# Antibody Fv variants against a YhcU family protein

This site on a YhcU family protein from Bacillaceae posed a mixed chemical problem. Its largely helical surface placed aromatic and aliphatic side chains beside glutamates, arginines and amides, so a binder had to cover greasy patches while leaving polar groups paired or in water.

Target sequence: MKIMYAVTPEQENYMHYLLHYFYTDIFPYYFDDEQIRQFEELGILSLDHEHVTYNGTMKEAFQIISALQSLITVIEHIGEHGEHEQYEWLFERNQNILARHGITFPFQARQFTRKRVLPCSMYVPATSQWVM

Starting Fv: VH: EVQLVQSGAEVKKPGESLKISCKGSGYDFTKYSIGWVRQMPGKGLEWMGDIVSNLGLIYYSEKFKVQVTISADKSISTAYLQWSSLKASDTAMYYCARGEPKYGEAFAYWGQGTLVTVSS VL: DIVMTQTPLSLSVTPGQPASISCRSSQSLIFASGKIYLHWYLQKPGQSPQLLIYEGSNRYEGVPDRFSGSGSGTDFTLKISRVEAEDVGVYYCMQNMVATITFGQGTKVEIK

Predicted starting complex, target first:
Amino acid sequence: MKIMYAVTPEQENYMHYLLHYFYTDIFPYYFDDEQIRQFEELGILSLDHEHVTYNGTMKEAFQIISALQSLITVIEHIGEHGEHEQYEWLFERNQNILARHGITFPFQARQFTRKRVLPCSMYVPATSQWVM
Amino acid sequence: EVQLVQSGAEVKKPGESLKISCKGSGYDFTKYSIGWVRQMPGKGLEWMGDIVSNLGLIYYSEKFKVQVTISADKSISTAYLQWSSLKASDTAMYYCARGEPKYGEAFAYWGQGTLVTVSS
Amino acid sequence: DIVMTQTPLSLSVTPGQPASISCRSSQSLIFASGKIYLHWYLQKPGQSPQLLIYEGSNRYEGVPDRFSGSGSGTDFTLKISRVEAEDVGVYYCMQNMVATITFGQGTKVEIK
């Protein structure tokens, strides 16, 4: 029998913060209100989606957190420099990690190559209630 | 010409620390991953982890993540593999290798290997 | 972790005869784009590993056309149409679909 440690409240809160960070600090600089509303309806970056296999363990939370942090780092880098081909493999690596937990992130790196100076969207996602 | 040159063979005792190096030349070191691969005597290849130095991203194999530290010094185009306390079971050949995005991030370039021997 | 299983683990081949090495993964190595995260390496005696085949079937620069890779999903094959003395060594498959990269156990190829 294998001992499985449950996720701590701090890890779980941080994981939800990172999932929400895409909606508040990433997507608005690349997508408009209607696109982001559709992302939310499709369950993109949602732990409540029917296909999610995340089961609340510390190990899975760490894997998800690490993948989300890495994607943010890659997106911010390619948004500033515009070179996506060099880092597609890294983007894909982290998408594949999320996909193993059933977490949907169906984007291509090239969609993040030109961060706008001003946001394209002021949409307030329903998931904003997860942060706090 | 892309080259990876590793530091020389090491003979150490259990409990000692060690830091081995992999210097990349002939390319922009910061734009490519460097992976570390262990090969125990008579055994197969084991990936230990990799680093993308300009992004500060480091990935470890679960087996190795508390046993070694992977790092890099961008100013001298060098990646490192480091133990705080060696064990006899750390006796192995250690390779560095550069991932190549245009070949699916396969390891297209390899260092010559660093033999580490840990014995009392 | 994605487990990579090679068969056979050892292979003795008469020079000029074909050889076939199988690699099976515990999970699919094909991404939605059709990209294959499976690569083959040869480690000749006393040498560092060298890349042979990338992304399932593509020969790396300078690799002779007697080497071919095929397969899909979880089952992959490396074939050597006519084994030569210089092909002696240990062959490894490797997946890099996820962060934790794994190798097969290796297949030792010898000339008999």

All structures and outcomes here were computed, and none was checked by experiment. Residues were numbered sequentially along each chain, not by an antibody scheme. Each round mutated the best design so far, called the parent sequence.

## 1. Heavy-chain Y32T/L55E

Heavy-chain Tyr32 grazed target Gln86, while Leu55 lay against target His77 and Tyr87. The double mutant was a far poorer predicted binder and could not be placed reliably on the target. Putting a carboxylate at a nonpolar contact was a plausible cause, although losing the tyrosine ring may also have mattered.

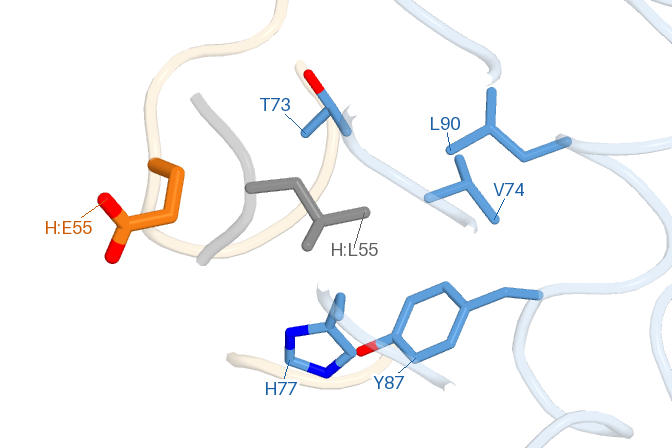
Heavy-chain L55E laid onto the parent pose, with the old side chain gray, the new one orange and target residues, including His77 and Tyr87, blue. Throughout, dashed lines are the polar contacts of just the one model drawn; only those that persist from model to model count as bonds in the text.

## 2. Heavy-chain L55M/L57I

Two CDR-H2 leucines changed: Leu55, which touched target His77 and Tyr87, and Leu57, which touched target Thr73 and Leu90. The predicted loss was large, and no dependable complex emerged. Both replacements were hydrophobic, suggesting that shape mattered at one or both positions.

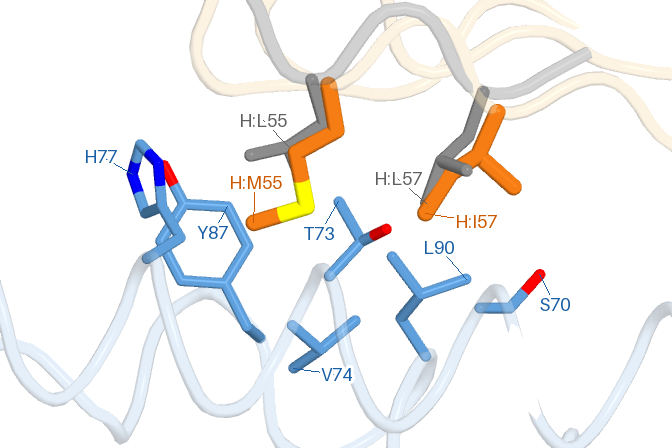
Heavy-chain L55M/L57I with target Thr73, His77, Tyr87 and Leu90.

## 3. Heavy-chain V52S/P101N

Heavy-chain Val52 and Pro101 both rested on target Trp89, reaching it from different loops. Their replacement was predicted to weaken binding greatly and left the pose uncertain. Polar side chains probably covered the indole less well, and removing proline may have loosened CDR-H3.

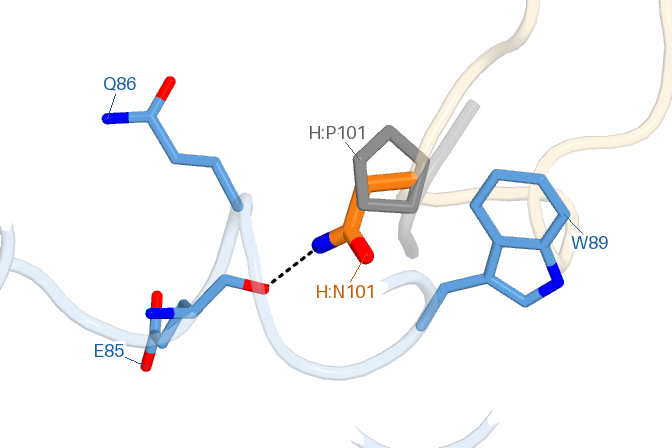
Heavy-chain P101N with target Glu85, Gln86 and Trp89.

## 4. Light-chain Q27W/M97D

Light-chain Gln27 brushed target Arg100, and Met97 made a backbone hydrogen bond to target Asn96. The variant was predicted to bind far worse, with no trustworthy placement. A backbone bond does not require methionine, so the cost may have come from partly burying aspartate or accommodating tryptophan. The starting design remained the parent sequence.

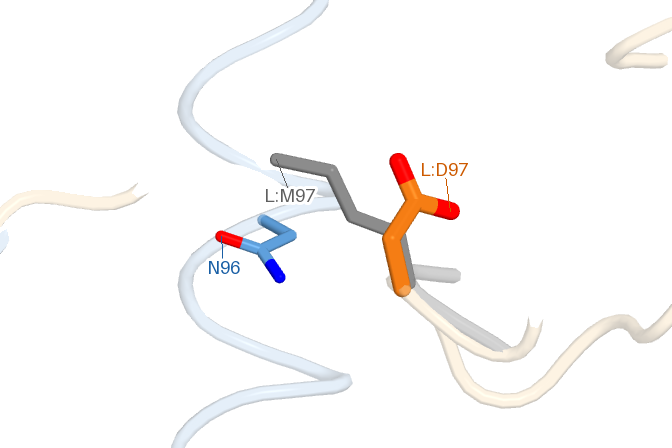
Light-chain M97D overlaid on the parent pose beside target Asn96.

## 5. Light-chain F31N/A99T

Light-chain Phe31 sat against target Asn96, and Ala99 against target Arg93. This pair gave a large predicted gain and was carried forward.

Both new residues made only glancing contact, Asn31 with target Asn96 and Thr99 with target Arg93 and Ile97. Elsewhere, light-chain Gln27 gained a hydrogen bond and packing with target Arg100, and heavy-chain Lys31 settled against target Gln86. The salt bridge from heavy-chain Asp50 to target Arg93 disappeared, as did some packing by heavy-chain Leu57 and Tyr59. Removing a bulky ring from a polar patch may have let the Fv sit better, but the contacts did not clearly explain the gain or assign it to either mutation.

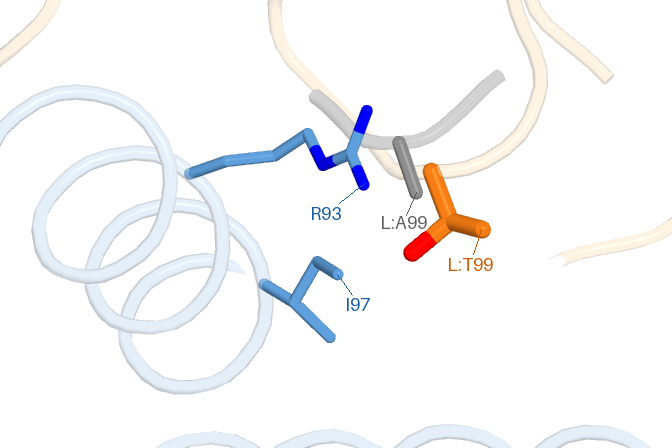
Light-chain A99T with target Arg93 and Ile97.

## 6. Heavy-chain L55I/Y59S

Heavy-chain Leu55 still met target His77 and Tyr87, while Tyr59 hydrogen-bonded to target Ser70 and leaned on Leu90. Mutating both produced a much poorer predicted binder without a reliable pose. Serine was probably too short to do either of tyrosine's jobs, and isoleucine's branching near the backbone may have fitted badly.

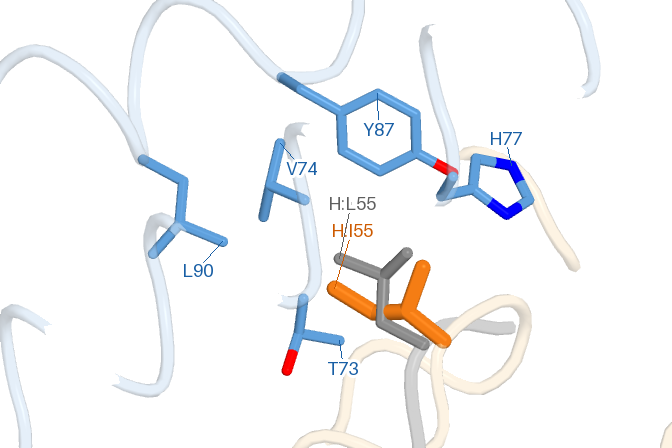
Heavy-chain L55I with target Thr73, Val74, His77, Tyr87 and Leu90.

## 7. Heavy-chain T30P

Heavy-chain Thr30 only skimmed target Tyr87. Proline was predicted to strengthen binding, and it entered the parent sequence.

Its own contact stayed marginal, but heavy-chain Lys31 gained a backbone hydrogen bond to target Tyr87, and neighbouring Tyr32 packed against target Gln86. Light-chain Asn96 also gained a backbone hydrogen bond to target Arg93. Because proline restricts the backbone, it may have held CDR-H1 in a shape that presented its neighbours well.

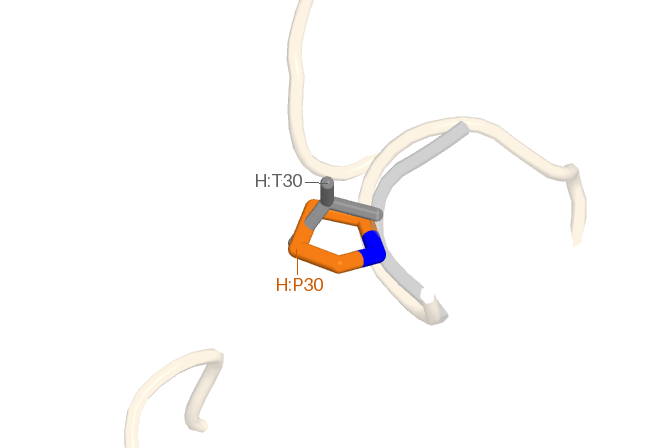
Heavy-chain T30P, with no target residue near enough to be drawn.

## 8. Heavy-chain E105N / light-chain K35R

Heavy-chain Glu105 lay against target Trp89, and light-chain Lys35 formed a salt bridge with target Glu92. The variant was a better predicted binder and became the parent sequence.

Asn105 kept the tryptophan contact, while Arg35 kept the salt bridge and added packing against the same glutamate. Light-chain Asn31 and Tyr37 gained hydrogen bonds to target Asn96 and Glu92, respectively, and heavy-chain Pro101 reached target Gln86. The backbone bonds gained in round 7 were lost. A neutral amide may have suited the indole, or arginine's broad guanidinium may have engaged the glutamate more fully; the two effects were not separated.

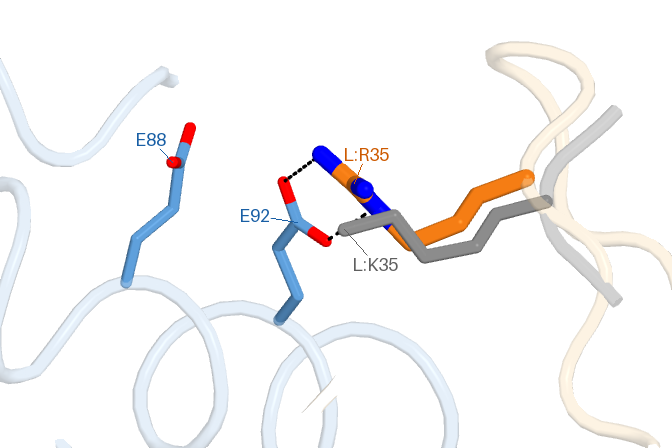
Light-chain K35R with target Glu88 and Glu92.

## 9. Light-chain N96Q

Light-chain Asn96 made only a faint contact with target Arg93. Lengthening it left predicted binding about the same, and the parent sequence was retained. Gln96 packed against that arginine and hydrogen-bonded to it, including through the backbone, while light-chain Thr99 closed on target Ile97. Loss of the hydrogen bond between light-chain Asn31 and target Asn96 may have offset these additions.

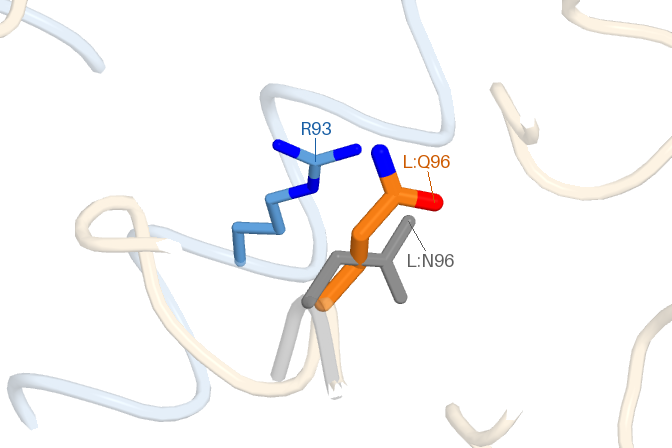
Light-chain N96Q with target Arg93.

## 10. Heavy-chain K31V/L55W

Heavy-chain Lys31 formed a salt bridge with target Glu83 and held target Gln86 through packing and a backbone hydrogen bond. Heavy-chain Leu55 contacted target His77 and Tyr87. A large predicted loss followed, with no convincing bound arrangement. Valine could not supply the charge, and tryptophan may have been too big for the space that leucine filled.

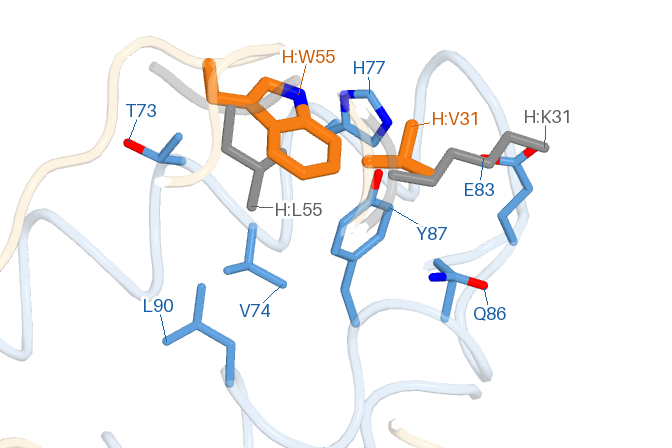
Heavy-chain K31V/L55W laid onto the parent pose, with target His77, Glu83, Gln86 and Tyr87.

## 11. Heavy-chain N105V / light-chain V98Q

Heavy-chain Asn105 touched target Trp89, while light-chain Val98 nestled against target Ile97 and Arg100. Together the mutations were predicted to weaken binding greatly.

Val105 still met the tryptophan, but Gln98 merely grazed target Arg93 and Arg100. The salt bridge from heavy-chain Asp50 to target Arg93, present again in the parent sequence, was lost, along with some packing by heavy-chain Pro101 and light-chain Arg35. Uncovering target Ile97 was one likely cost, though valine at heavy-chain 105 may also have disturbed its loop.

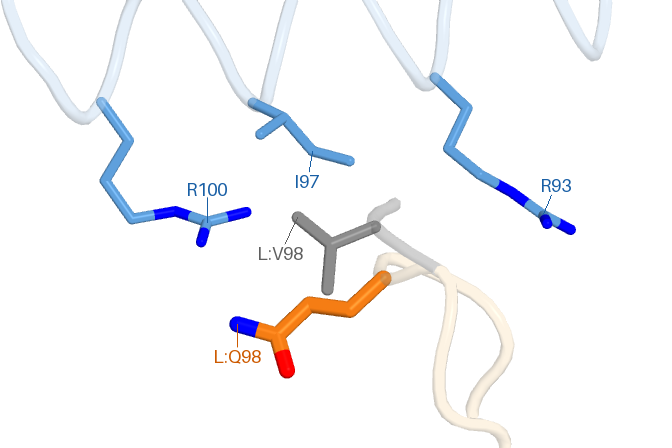
Light-chain V98Q with target Arg93, Ile97 and Arg100.

## 12. Heavy-chain N105F / light-chain N96E

In the parent sequence, heavy-chain Asn105 rested on target Trp89 and light-chain Asn96 brushed target Arg93. The mutant was predicted to bind far worse.

Phe105 kept the tryptophan contact, Glu96 formed a salt bridge with target Arg93, and light-chain Ile101 packed against that arginine. However, target Asn96 lost its hydrogen bonds to light-chain Asn31 and Tyr37, as well as its packing with that tyrosine. The added bulk or charge may have shifted the light chain away from this polar network.

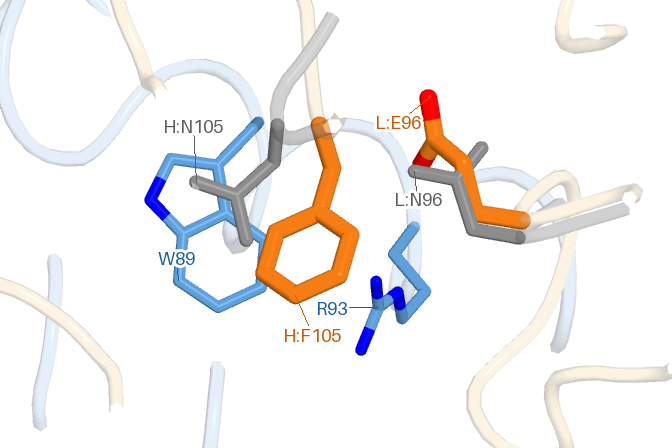
Heavy-chain N105F and light-chain N96E with target Trp89 and Arg93.

## 13. Heavy-chain E100D / light-chain V98E

Heavy-chain Glu100 had no consistent target contact, whereas light-chain Val98 lay against target Ile97 and Arg100. Predicted binding was essentially unchanged, so neither mutation was kept.

Asp100 likewise found no lasting partner. Glu98 preserved valine's packing and added a salt bridge to target Arg100 and a backbone hydrogen bond to target Arg93. Light-chain Gln27 lost its hydrogen bond to target Arg100, so the arginine may simply have traded partners.

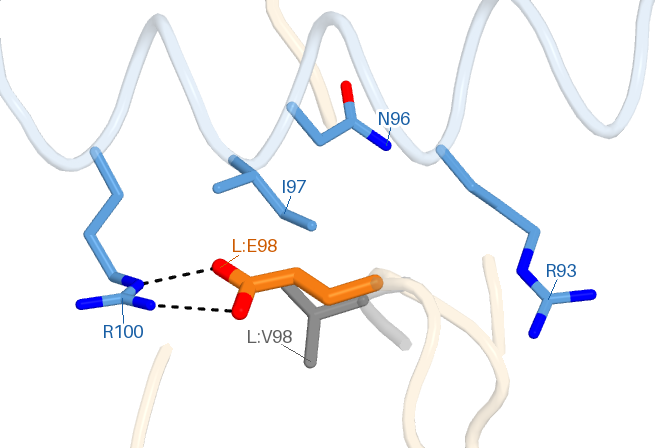
Light-chain V98E with target Arg93, Asn96, Ile97 and Arg100.

## 14. Heavy-chain L55D/N105I

Heavy-chain Leu55 covered target His77 and Tyr87, and heavy-chain Asn105 adjoined target Trp89. The result was a far poorer predicted binder whose position on the target was unresolved. Short, charged aspartate probably matched the aromatic patch badly, although isoleucine may have contributed.

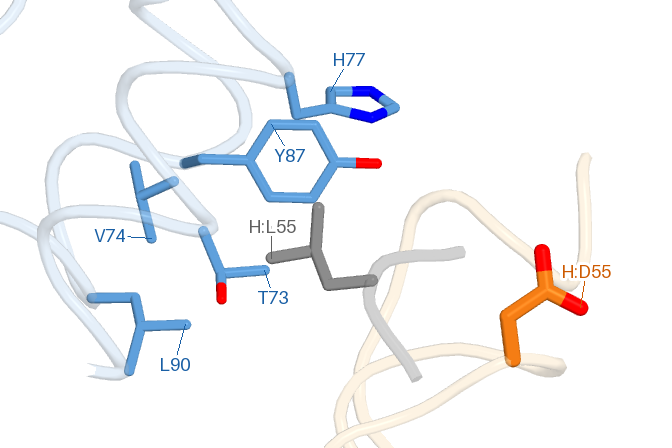
Heavy-chain L55D superposed on the parent pose near target His77, Tyr87 and Leu90.

## The final design and what the predictions favored

The best design came from round 8 and was predicted to bind far better than the start. It carried heavy-chain T30P/E105N and light-chain F31N/K35R/A99T.

Final Fv: VH: EVQLVQSGAEVKKPGESLKISCKGSGYDFPKYSIGWVRQMPGKGLEWMGDIVSNLGLIYYSEKFKVQVTISADKSISTAYLQWSSLKASDTAMYYCARGEPKYGNAFAYWGQGTLVTVSS VL: DIVMTQTPLSLSVTPGQPASISCRSSQSLINASGRIYLHWYLQKPGQSPQLLIYEGSNRYEGVPDRFSGSGSGTDFTLKISRVEAEDVGVYYCMQNMVTTITFGQGTKVEIK

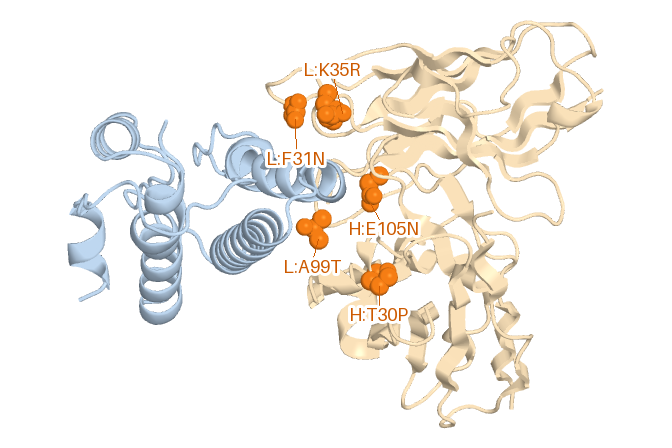
The final complex, with the target pale blue, the binder pale orange and side chains that differ from the start as orange spheres.

On the heavy chain, the predictions favored closely fitted nonpolar contacts: Leu55 against target His77 and Tyr87, Leu57 against target Thr73, and Val52 and Pro101 around target Trp89, alongside the small, neutral Ser33 and Asn105. Heavy-chain Tyr59 spanned target Ser70 and Leu90, while Lys31 and Asp50 supplied opposite charges for target Glu83 and Arg93. Proline at heavy-chain 30 was the only predicted gain traced to a single mutation.

On the light chain, the favored design offered mostly polar partners: Arg35 and Tyr37 for target Glu92, Asn31, Tyr37 and a backbone bond from Met97 for target Asn96, and Gln27 for target Arg100. Light-chain position 98 appeared to accept valine or glutamate, both of which stayed against target Ile97.

The predictions argued against replacing heavy-chain Leu55, putting hydrophobic residues at heavy-chain 105, or making heavy-chain 52 and 101 polar, although all these mutations were tested only in pairs. They also favored preserving the existing polar network, since new bonds to target Arg93 or Arg100 in rounds 9, 12 and 13 came with the loss of established ones and brought no predicted gain.